# Edits to a minibinder for the ribonuclease P protein component of Micromonosporaceae

## The target surface and the starting design

The binder covers a face of the ribonuclease P protein component from Micromonosporaceae that is built from helices, strands and the loops between them. Greasy patches on this face lie among many arginines and lysines, so it offers both nonpolar contact and strong positive charge. The protein works with an RNA partner to trim the leading ends of transfer RNA precursors. Every structure and every outcome below comes from computation; nothing has been measured, and whether any design really binds is unknown.

Target sequence: MLAAGQRLRRREDFAATIRNGRRAGRGALVVHYMQSVEARTEPAPRAGFVVSKAVGNAVVRNVVKRRLRHLVRPRLADLPAGSVLVVRALPDAASQRYDILESDLDQALAAVQRPRNRGGRR

The starting design is a 91-residue minibinder.

Starting binder sequence: DRRRREEEDEFFDLDEDFLIALLIDFAKRYRAGLISREELRRYFNEYFEIFFGAGDYPDVDRIINDVIKFLGQGASEEEVAEKLLRRLARQ

In silico complex, binder last:
Amino acid sequence: MLAAGQRLRRREDFAATIRNGRRAGRGALVVHYMQSVEARTEPAPRAGFVVSKAVGNAVVRNVVKRRLRHLVRPRLADLPAGSVLVVRALPDAASQRYDILESDLDQALAAVQRPRNRGGRR
Amino acid sequence: DRRRREEEDEFFDLDEDFLIALLIDFAKRYRAGLISREELRRYFNEYFEIFFGAGDYPDVDRIINDVIKFLGQGASEEEVAEKLLRRLARQ
């Protein structure tokens, strides 16, 4: 059973990633990404999946979640320590081909990891 | 196998219980004066959209009022969470 401090930390990580992380939507997926940079205790990368109720019933949502987990697992290993990734499935994910979801994920991951000019345009 | 346990910890369980704990966290921030009522409403709307999808989710204002009321009456987080779960299940 997770300790109360571990549960609170997971909620804090999720909220910070949604609120302060980088966001990119591609096709039926929205990806949020944040990297904690605390030097001493950075954990291995972690990912969460939100398959909204609008996607379908529990059977459909479980299938979508399993597919996304399969797609994300190898990519998660390539992220730096301290990474938190949240992948949201939109309603169209239930009817989407696996290879299209894979392409959507790769494009969204690239977008949230892309360097940006500091300060952007003035 | 400890190595397997660590690999299993790489994924979050983002279910309705998780959502409710988040909403309570934000309601507590509001009660502490750290965010405004308008900000609290925006967070509730955002998280409802994330977990339920566009369009078909509960009346946000009614849910916020209930959460604030229960916390103000001294209800535990577990009690507030149970009441929210019942309201969300009715839709």
């Amino acid at each position: 059973m997770l300790a109360a401090g571990q549960r609170l930390r997971r909620r804090e990580d999720f909220a910070a990633t949604i609120r302060n992380g980088r966001r990119a939507g591609r096709g039926a997926l929205v990806v949020h990404y944040m990297q904690s940079v605390e030097a001493r205790t950075e954990p291995a990368p972690r990912a969460g999946f939100v398959v909204s109720k609008a996607v379908g019933n529990a059977v459909v949502r479980n299938v979508v979640k399993r597919r996304l987990r399969h797609l994300v697992r190898p990519r998660l290993a390539d992220l730096p320590a301290g990474s938190v990734l949240v992948v949201r499935a939109l309603p169209d994910a239930a009817s989407q081909r696996y290879d299209i979801l894979e392409s959507d994920l790769d494009q969204a991951l690239a977008a949230v990891q892309r360097p940006r000019n500091r300060g952007g345009r003035r | 196998d400890r190595r397997r346990r660590e690999e299993e910890d790489e994924f979050f369980d983002l279910d309705e219980d998780f959502l409710i704990a988040l909403l309570i966290d934000f309601a507590k921030r509001y009660r502490a004066g750290l965010i405004s009522r308008e900000e609290l409403r925006r967070y509730f709307n955002e998280y409802f959209e994330i977990f339920f999808g566009a369009g078909d989710y509960p009346d946000v204002d009614r849910i916020i009022n209930d959460v604030i009321k229960f916390l103000g009456q001294g209800a535990s987080e577990e009690e507030v969470a149970e009441k929210l779960l019942r309201r969300l299940a009715r839709q």

In the starting model, binder Phe11, Phe12 and Leu14 lie along the target's strand region, touching residues such as Phe14, Ala47, Phe49 and Val50. Binder helix 2 brings Glu16 to target Lys53, Phe18 to Arg11 and Phe14, and Asp25 to Arg11. Binder helix 3 adds Tyr43 against target Arg19, Tyr47 against Ile18, Ile50 against Arg88 and Phe51 against Val50. Each trial below is compared with the best design so far.

## Trial 1: F51M

With F51M in place, predicted binding falls sharply, and the starting design remains the best design so far. Phe51, in binder helix 3, rests against target Val50 and shares a backbone-to-backbone hydrogen bond with target Lys53. With Met51, the model no longer settles on a reliable placement, so no new contacts can be read. Methionine is nonpolar but lacks an aromatic ring, and that loss may matter beside Val50.

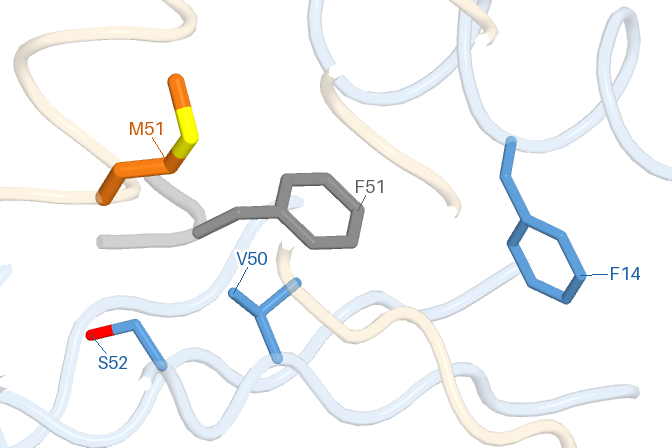
Close-up of F51M near target residues Phe14, Val50 and Ser52, with the old side chain gray, the new one orange and the target's residues blue. Throughout, dashed lines are the polar contacts of just the one model drawn; some don't hold up in repeat predictions, and the text doesn't count them.

## Trial 2: E7D/F12L/F51V/G53L

Once the E7D/F12L/F51V/G53L variant is considered, binding of the binder to the target is expected to decrease greatly relative to the best design so far, which is kept. Phe12, on the binder's first strand, covers target Phe14 and Arg46 and pairs through its backbone with Ala47. Phe51 touches target Val50, Gly53 only grazes Ser52 and Ala54, and Glu7 has no lasting contact. The variant has no dependable placement. Two aromatic rings are replaced by smaller side chains, a plausible source of loss, but the four edits cannot be separated.

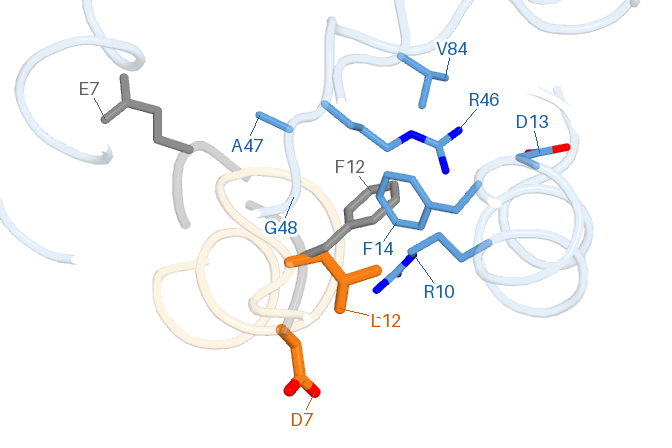
Close-up of F12L and E7D near target residues Arg10, Phe14, Arg46 and Ala47.

## Trial 3: E10W/F18D/A21Y/R29Y

Re: E10W/F18D/A21Y/R29Y on this binder — it is predicted to bind the target far more loosely, and the best design so far is unchanged. Glu10, in a loop, forms a backbone pair with target Ala47. In helix 2, Phe18 lies on target Arg11 and Phe14, Ala21 fits against Arg11, and Arg29 sits near the like-charged Arg19. None of the replacements can be placed with confidence. Asp18 puts a charge where a greasy ring had met Phe14, which may contribute, though the trial does not isolate it.

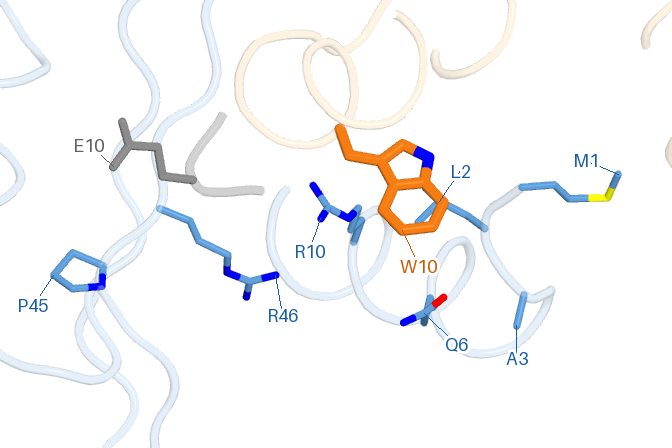
Close-up of E10W near target residues Arg10, Pro45 and Arg46, with the variant laid onto the earlier design's pose.

## Trial 4: I50V

With I50V in place, predicted binding rises plainly, and the variant becomes the best design so far. Ile50, in binder helix 3, lies against target Arg88. Val50 instead touches target Ile18, while its backbone hydrogen-bonds to Arg88. Nearby, binder Glu46 now rests on target Arg19, and Tyr47 reaches Ala15 and hydrogen-bonds to Arg19. In exchange, Phe51 loses its backbone bond with target Lys53, and Phe52 loses its packing there. The slightly smaller valine may let this helix settle into a more favorable set of contacts.

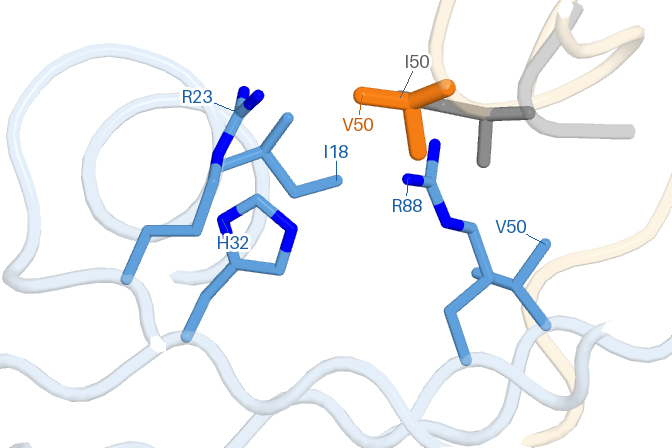
Close-up of I50V near target residues Ile18, Val50 and Arg88.

## Trial 5: F12Y

Once the F12Y variant is considered, binding of the binder to the target is expected to decrease greatly relative to the best design so far, so Phe12 stays. In that design, Phe12 covers target Arg10, Phe14 and Arg46, and its backbone pairs with Ala47 and Phe49. Tyr12 yields no trustworthy placement. Tyrosine keeps the ring and adds only a hydroxyl, and the earlier contacts do not explain why so small a change should cost so much.

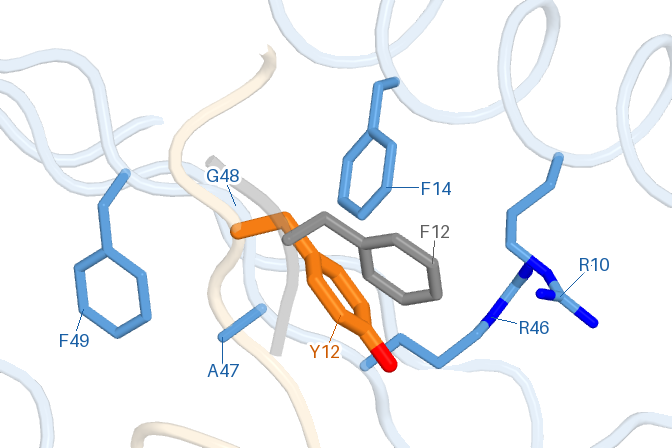
Close-up of F12Y near target residues Arg10, Phe14, Arg46 and Ala47, with the variant laid onto the earlier design's pose.

## Trial 6: F18D/A21Q/F51M

Re: F18D/A21Q/F51M on this binder — it is predicted to bind the target far more loosely, and the best design so far is retained. Phe18 touches target Arg11 and Phe14, Ala21 touches Arg11, and Phe51 touches Val50. All three contacts become unreadable because the model finds no consistent placement. Replacing two aromatic side chains, one of them with a charged residue, may weaken the greasy part of the interface, but the share of each edit is unknown.

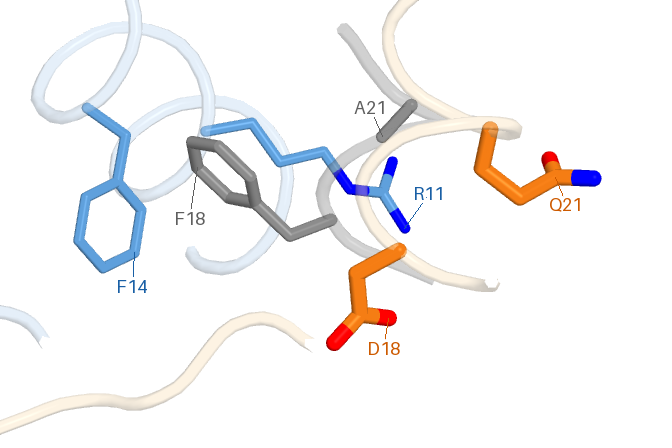
Close-up of F18D and A21Q near target residues Arg11 and Phe14.

## Trial 7: F52Y

With F52Y in place, predicted binding falls, and Phe52 is kept. Neither Phe52 nor Tyr52, near the end of binder helix 3, makes a lasting contact with the target. Elsewhere, binder Val50 gains packing on target Arg88, while Leu22 loses Arg11 and Glu46 loses Arg19. These distant losses fit the weaker prediction, but the contacts do not show how the added hydroxyl would cause them.

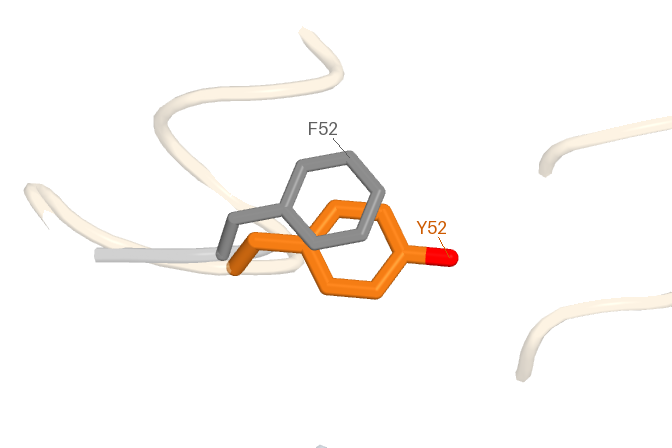
Close-up of F52Y, with no target residue close enough to be drawn.

## Trial 8: E16D

Once the E16D variant is considered, binding of the binder to the target is expected to decrease greatly relative to the best design so far, which keeps Glu16. In binder helix 2, Glu16 forms a salt bridge with target Lys53. Asp16 has the same charge but leaves the model without a secure placement. Its side chain is one carbon shorter, so it may not reach the lysine as well.

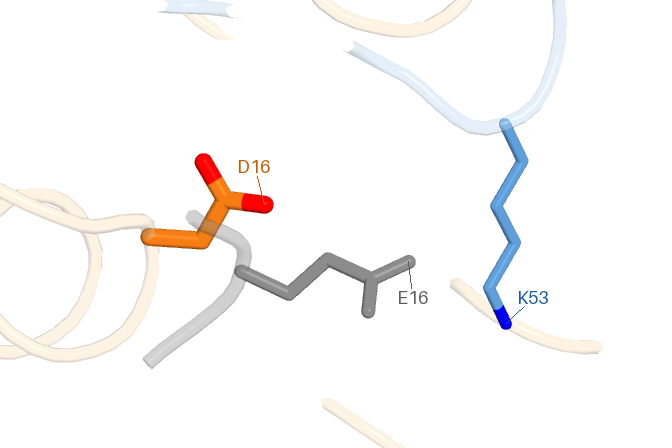
Close-up of E16D near target residue Lys53, with the variant laid onto the earlier design's pose.

## Trial 9: L88I

Re: L88I on this binder — it is predicted to bind the target far more loosely, and Leu88 stays in the best design so far. Leu88 lies in binder helix 5 and makes no lasting target contact. Ile88 nevertheless leaves the complex without a confident arrangement. The two side chains are equally greasy and equal in size, and the interface contacts offer no explanation.

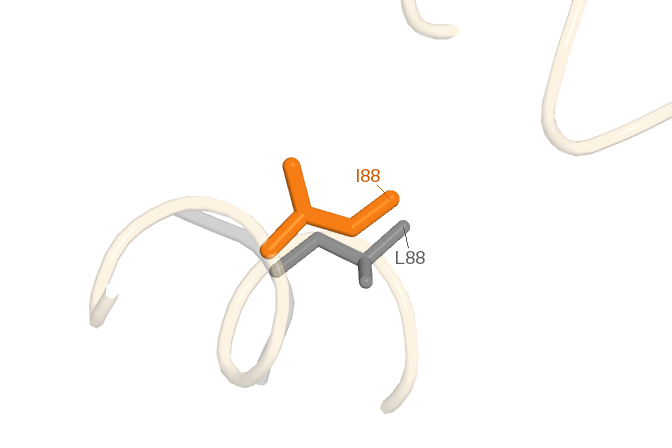
Close-up of L88I, with the variant laid onto the earlier design's pose and no target residue close enough to be drawn.

## Trial 10: F12Y/Y47F/A89G

With F12Y/Y47F/A89G in place, predicted binding rises plainly, and all three edits are carried forward. Tyr12 keeps every contact of Phe12: target Arg10, Phe14 and Arg46, plus the backbone pairing with Ala47 and Phe49. In helix 3, Tyr47 had packed on target Ala15 and Ile18 and hydrogen-bonded to Arg19 and the backbone of Ala15. Phe47 gives up those hydrogen bonds but packs on all three residues. Residue 89 only brushes Lys53 before and after. Binder Glu46 turns its packing on Arg19 into a salt bridge, while Val50 loses its backbone bond to Arg88. The added charge pairing may help; the gain belongs to the group, since F12Y alone did poorly in trial 5.

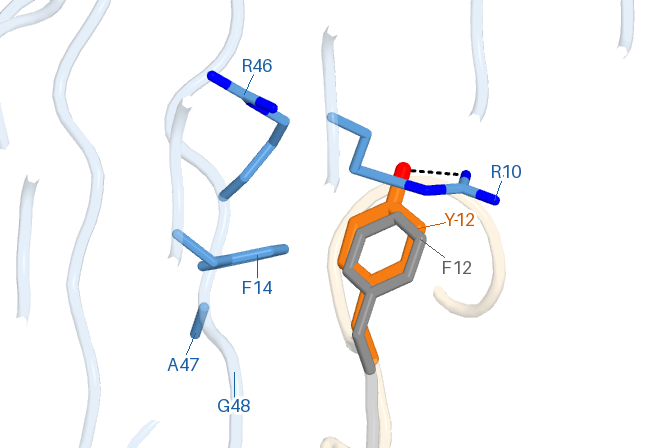
Close-up of F12Y near target residues Arg10, Phe14, Arg46 and Ala47.

## Trial 11: F52R

Once the F52R variant is considered, binding of the binder to the target is expected to decrease greatly relative to the best design so far, and Phe52 remains. Phe52 grazes target Ser52 and Ala54; Arg52 grazes only Ala54. The salt bridge between binder Glu46 and target Arg19 also disappears. Arginine adds positive charge facing an already positive target, which may be unfavorable.

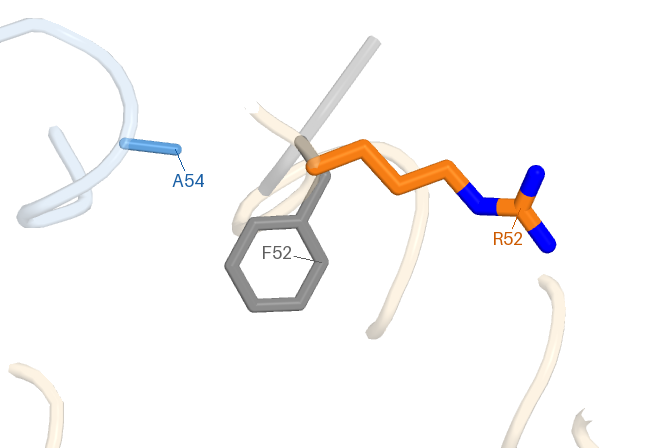
Close-up of F52R near target residue Ala54, with the old binder laid onto the new pose.

## Trial 12: F11Y/E16K/F47I

Re: F11Y/E16K/F47I on this binder — it is predicted to bind the target far more loosely, and none of the edits is kept. Phe11 fills a broad site formed by target Ala47, Phe49, Arg69, Val72, Arg73 and Leu76. Glu16 pairs with Lys53, and Phe47 packs on Ala15, Ile18 and Arg19. The variant has no reliable placement. Lys16 would set like charges together at Lys53, a likely contributor, though the other two edits may also matter.

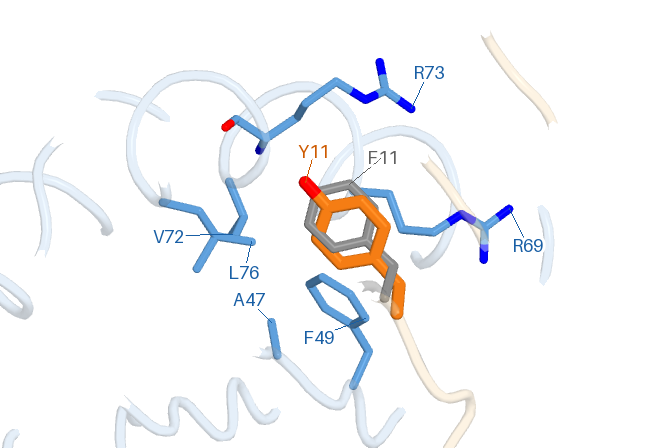
Close-up of F11Y near target residues Ala47, Phe49, Arg69, Arg73 and Leu76.

## Trial 13: L88F

With L88F in place, predicted binding stays about level, and the best design so far is left as it was. Leu88 and Phe88, in binder helix 5, each make only fleeting contact with target Lys53. With so little touching the target at this position, a larger greasy side chain may simply have little effect on the interface.

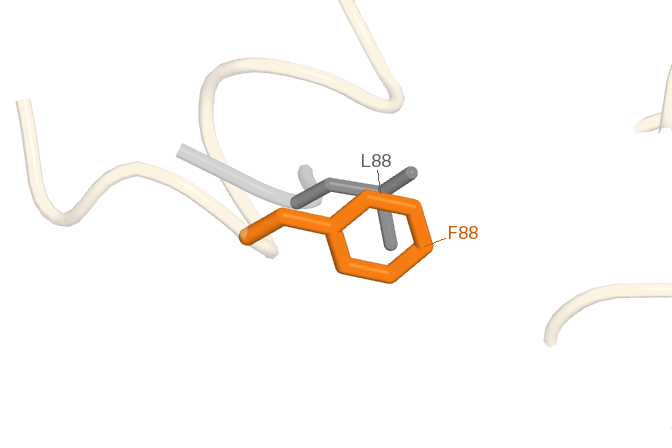
Close-up of L88F, with no target residue close enough to be drawn.

## Trial 14: E10S/Y12P/A21E/Q91M

Once the E10S/Y12P/A21E/Q91M variant is considered, binding of the binder to the target is expected to decrease greatly relative to the best design so far, which stands. Glu10 had packed on target Leu76 and paired through its backbone with Ala47; Ser10 does neither. Pro12 keeps Phe14 and the backbone bond with Phe49 but loses Arg10, Arg46 and the bond with Ala47. Glu21 barely meets Arg11, residue 91 has no lasting contact either way, and Glu46 loses its salt bridge with Arg19. The whole binder shifts. Proline's restricted backbone is poorly suited to strand pairing and may contribute.

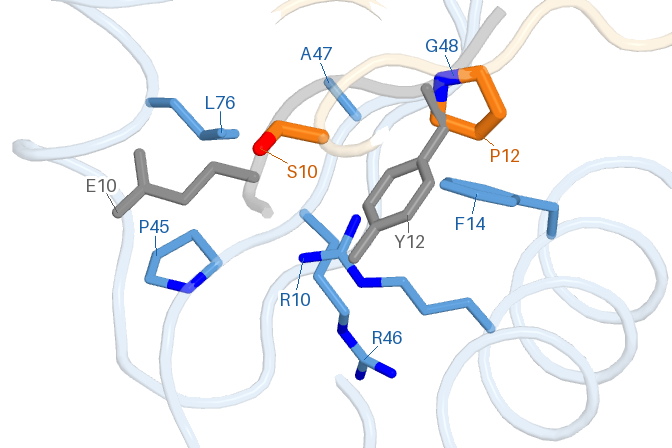
Close-up of Y12P and E10S near target residues Arg10, Phe14, Arg46, Ala47 and Leu76.

## Trial 15: E10G/F47M/F52Y/A54G

Re: E10G/F47M/F52Y/A54G on this binder — it is predicted to bind the target more tightly, by a plain margin, and all four edits are carried forward. Gly10 keeps the backbone pairing with target Ala47 but loses Leu76. Met47 still packs on Ile18 and Arg19, without Ala15. Tyr52 only skims Ser52, and residue 54 has no lasting contact before or after. Binder Val50 no longer touches target Val50. In helix 1, however, binder Glu6 now packs on and forms a salt bridge with target Arg69, and Glu7 forms one with Arg10. These new charge pairs may outweigh the lost packing, though no single edit can be credited.

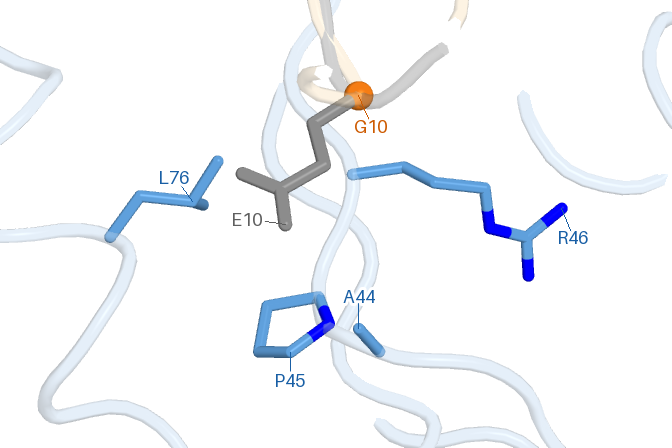
Close-up of E10G near target residues Pro45, Arg46 and Leu76.

## Trial 16: Y43N

With Y43N in place, predicted binding falls, and Tyr43 is kept. Tyr43, in binder helix 3, packs on target Arg19. Asn43 still packs there and adds a hydrogen bond, while Glu46 also gains packing on Arg19. Binder Glu6 loses its packing on target Arg69. Asparagine lacks the broad aromatic ring that can lie against an arginine, and the extra hydrogen bond may not make up for it.

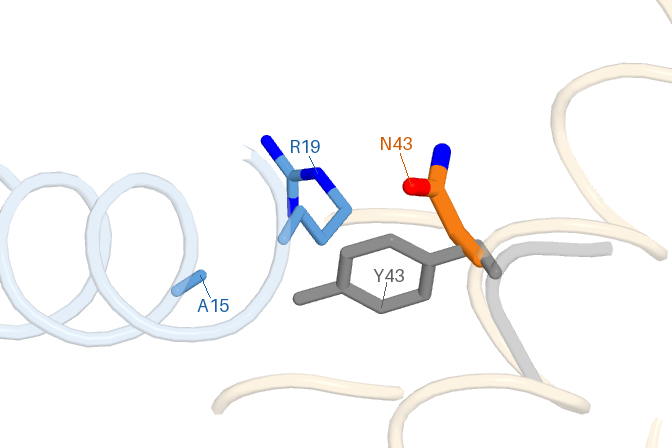
Close-up of Y43N near target residues Ala15 and Arg19.

## Trial 17: M47W

Once the M47W variant is considered, binding of the binder to the target is expected to decrease relative to the best design so far, so Met47 stays. Met47 packs on target Ile18 and Arg19; Trp47 packs on Ala15 and Ile18 but leaves Arg19. Binder Asp13 trades its salt bridge with target Lys65 for one with Arg69, and Phe51 and Tyr52 both gain contact with Lys53. Tryptophan's bulk may fit less well here, despite the gains elsewhere.

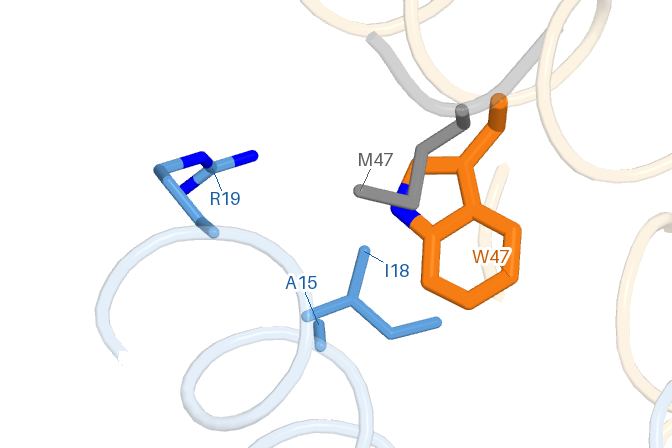
Close-up of M47W near target residues Ala15, Ile18 and Arg19.

## Trial 18: G53E

Re: G53E on this binder — it is predicted to bind the target about as tightly as the best design so far, which is not replaced. Gly53, in the loop after binder helix 3, only skims target Ser52. Glu53 forms a salt bridge with Arg88 and packs on Leu90. The benefit of that pairing may be offset by the cost of stripping water from the charged groups.

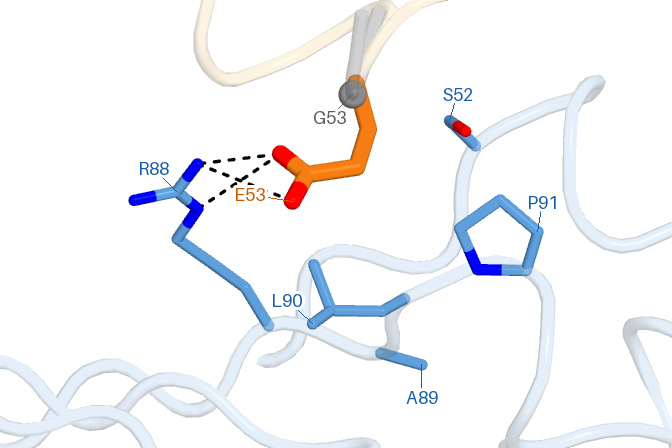
Close-up of G53E near target residues Ser52, Arg88 and Leu90.

## Trial 19: R2K/Y12V/E16G/Y43D

With R2K/Y12V/E16G/Y43D in place, predicted binding falls, and the best design so far is unchanged. Arg2 sits near the like-charged target Arg69; Lys2 has no lasting contact. Val12 keeps the backbone pairing and its packing on Arg10 and Phe14 but loses Arg46. Gly16 loses the salt bridge with Lys53, whereas Asp43 gains one with Arg19. Met47 swaps Arg19 for Ala15, and Phe51 leaves Val50. Losing the charged side chain at position 16 may contribute, but the edits are not separated.

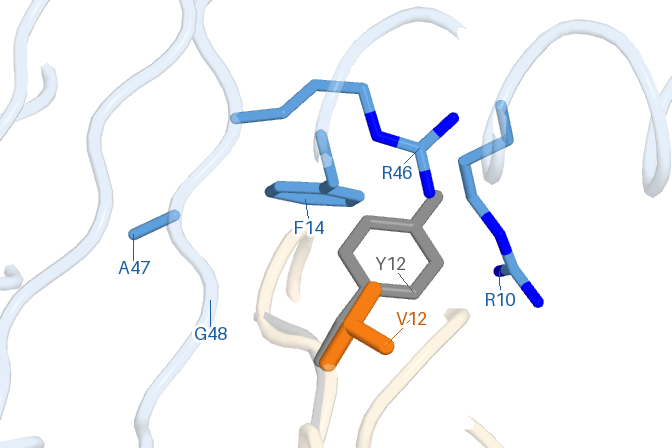
Close-up of Y12V near target residues Arg10, Phe14, Arg46 and Ala47.

## The overall best design

The best design overall is the one from trial 15. It combines I50V, F12Y, A89G, E10G, F52Y and A54G with methionine at position 47, and its predicted binding is far stronger than that of the starting design.

Final binder sequence: DRRRREEEDGFYDLDEDFLIALLIDFAKRYRAGLISREELRRYFNEMFEVFYGGGDYPDVDRIINDVIKFLGQGASEEEVAEKLLRRLGRQ

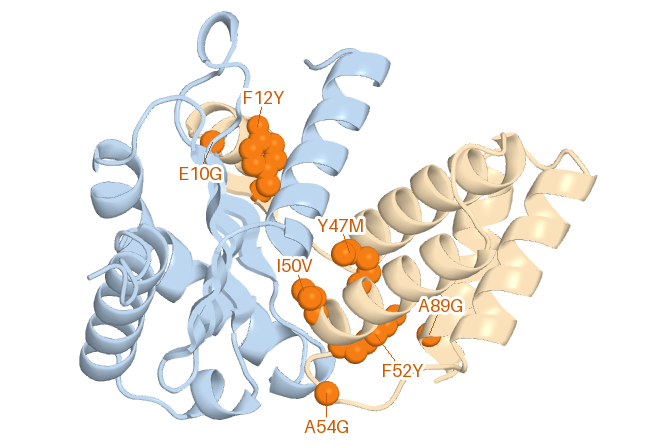
The whole final complex, with the target pale blue, the binder pale orange and the side chains that differ from the start shown as orange spheres.

## What this target wants from a binder

The predictions favor a binder that joins a greasy, strand-paired center to well-placed acidic side chains. Phe11 and Leu14 fill the nonpolar center, and position 12 adds an aromatic ring beside target Phe14 and the arginines. Tyrosine at 12 is favored only in combination, since alone it did poorly on an earlier background. Leucine, valine and proline there appear only in weaker groups. Glycine at 10 is compatible with the backbone pairing to Ala47.

In helix 2, position 16 calls for glutamate: shortening it to aspartate alone is strongly disfavored, and the lysine and glycine variants also fare worse, though within groups. Phe18 and the small Ala21 are best kept, with the caution that they were never changed singly. In helix 3, the predictions favor tyrosine at 43, valine at 50 and phenylalanine at 51. Position 47 accepts methionine in the best design, while tryptophan is disfavored.

Acidic residues facing the target's arginines and lysines look useful, as at Glu6, Glu7, Asp13, Asp25 and Glu46, but a new salt bridge is no guarantee of gain, as G53E shows. Added positive charge is best avoided at position 52, where arginine fares much worse. Positions with little contact still deserve care: at 88, phenylalanine is tolerated but isoleucine is strongly disfavored, for reasons the interface does not reveal.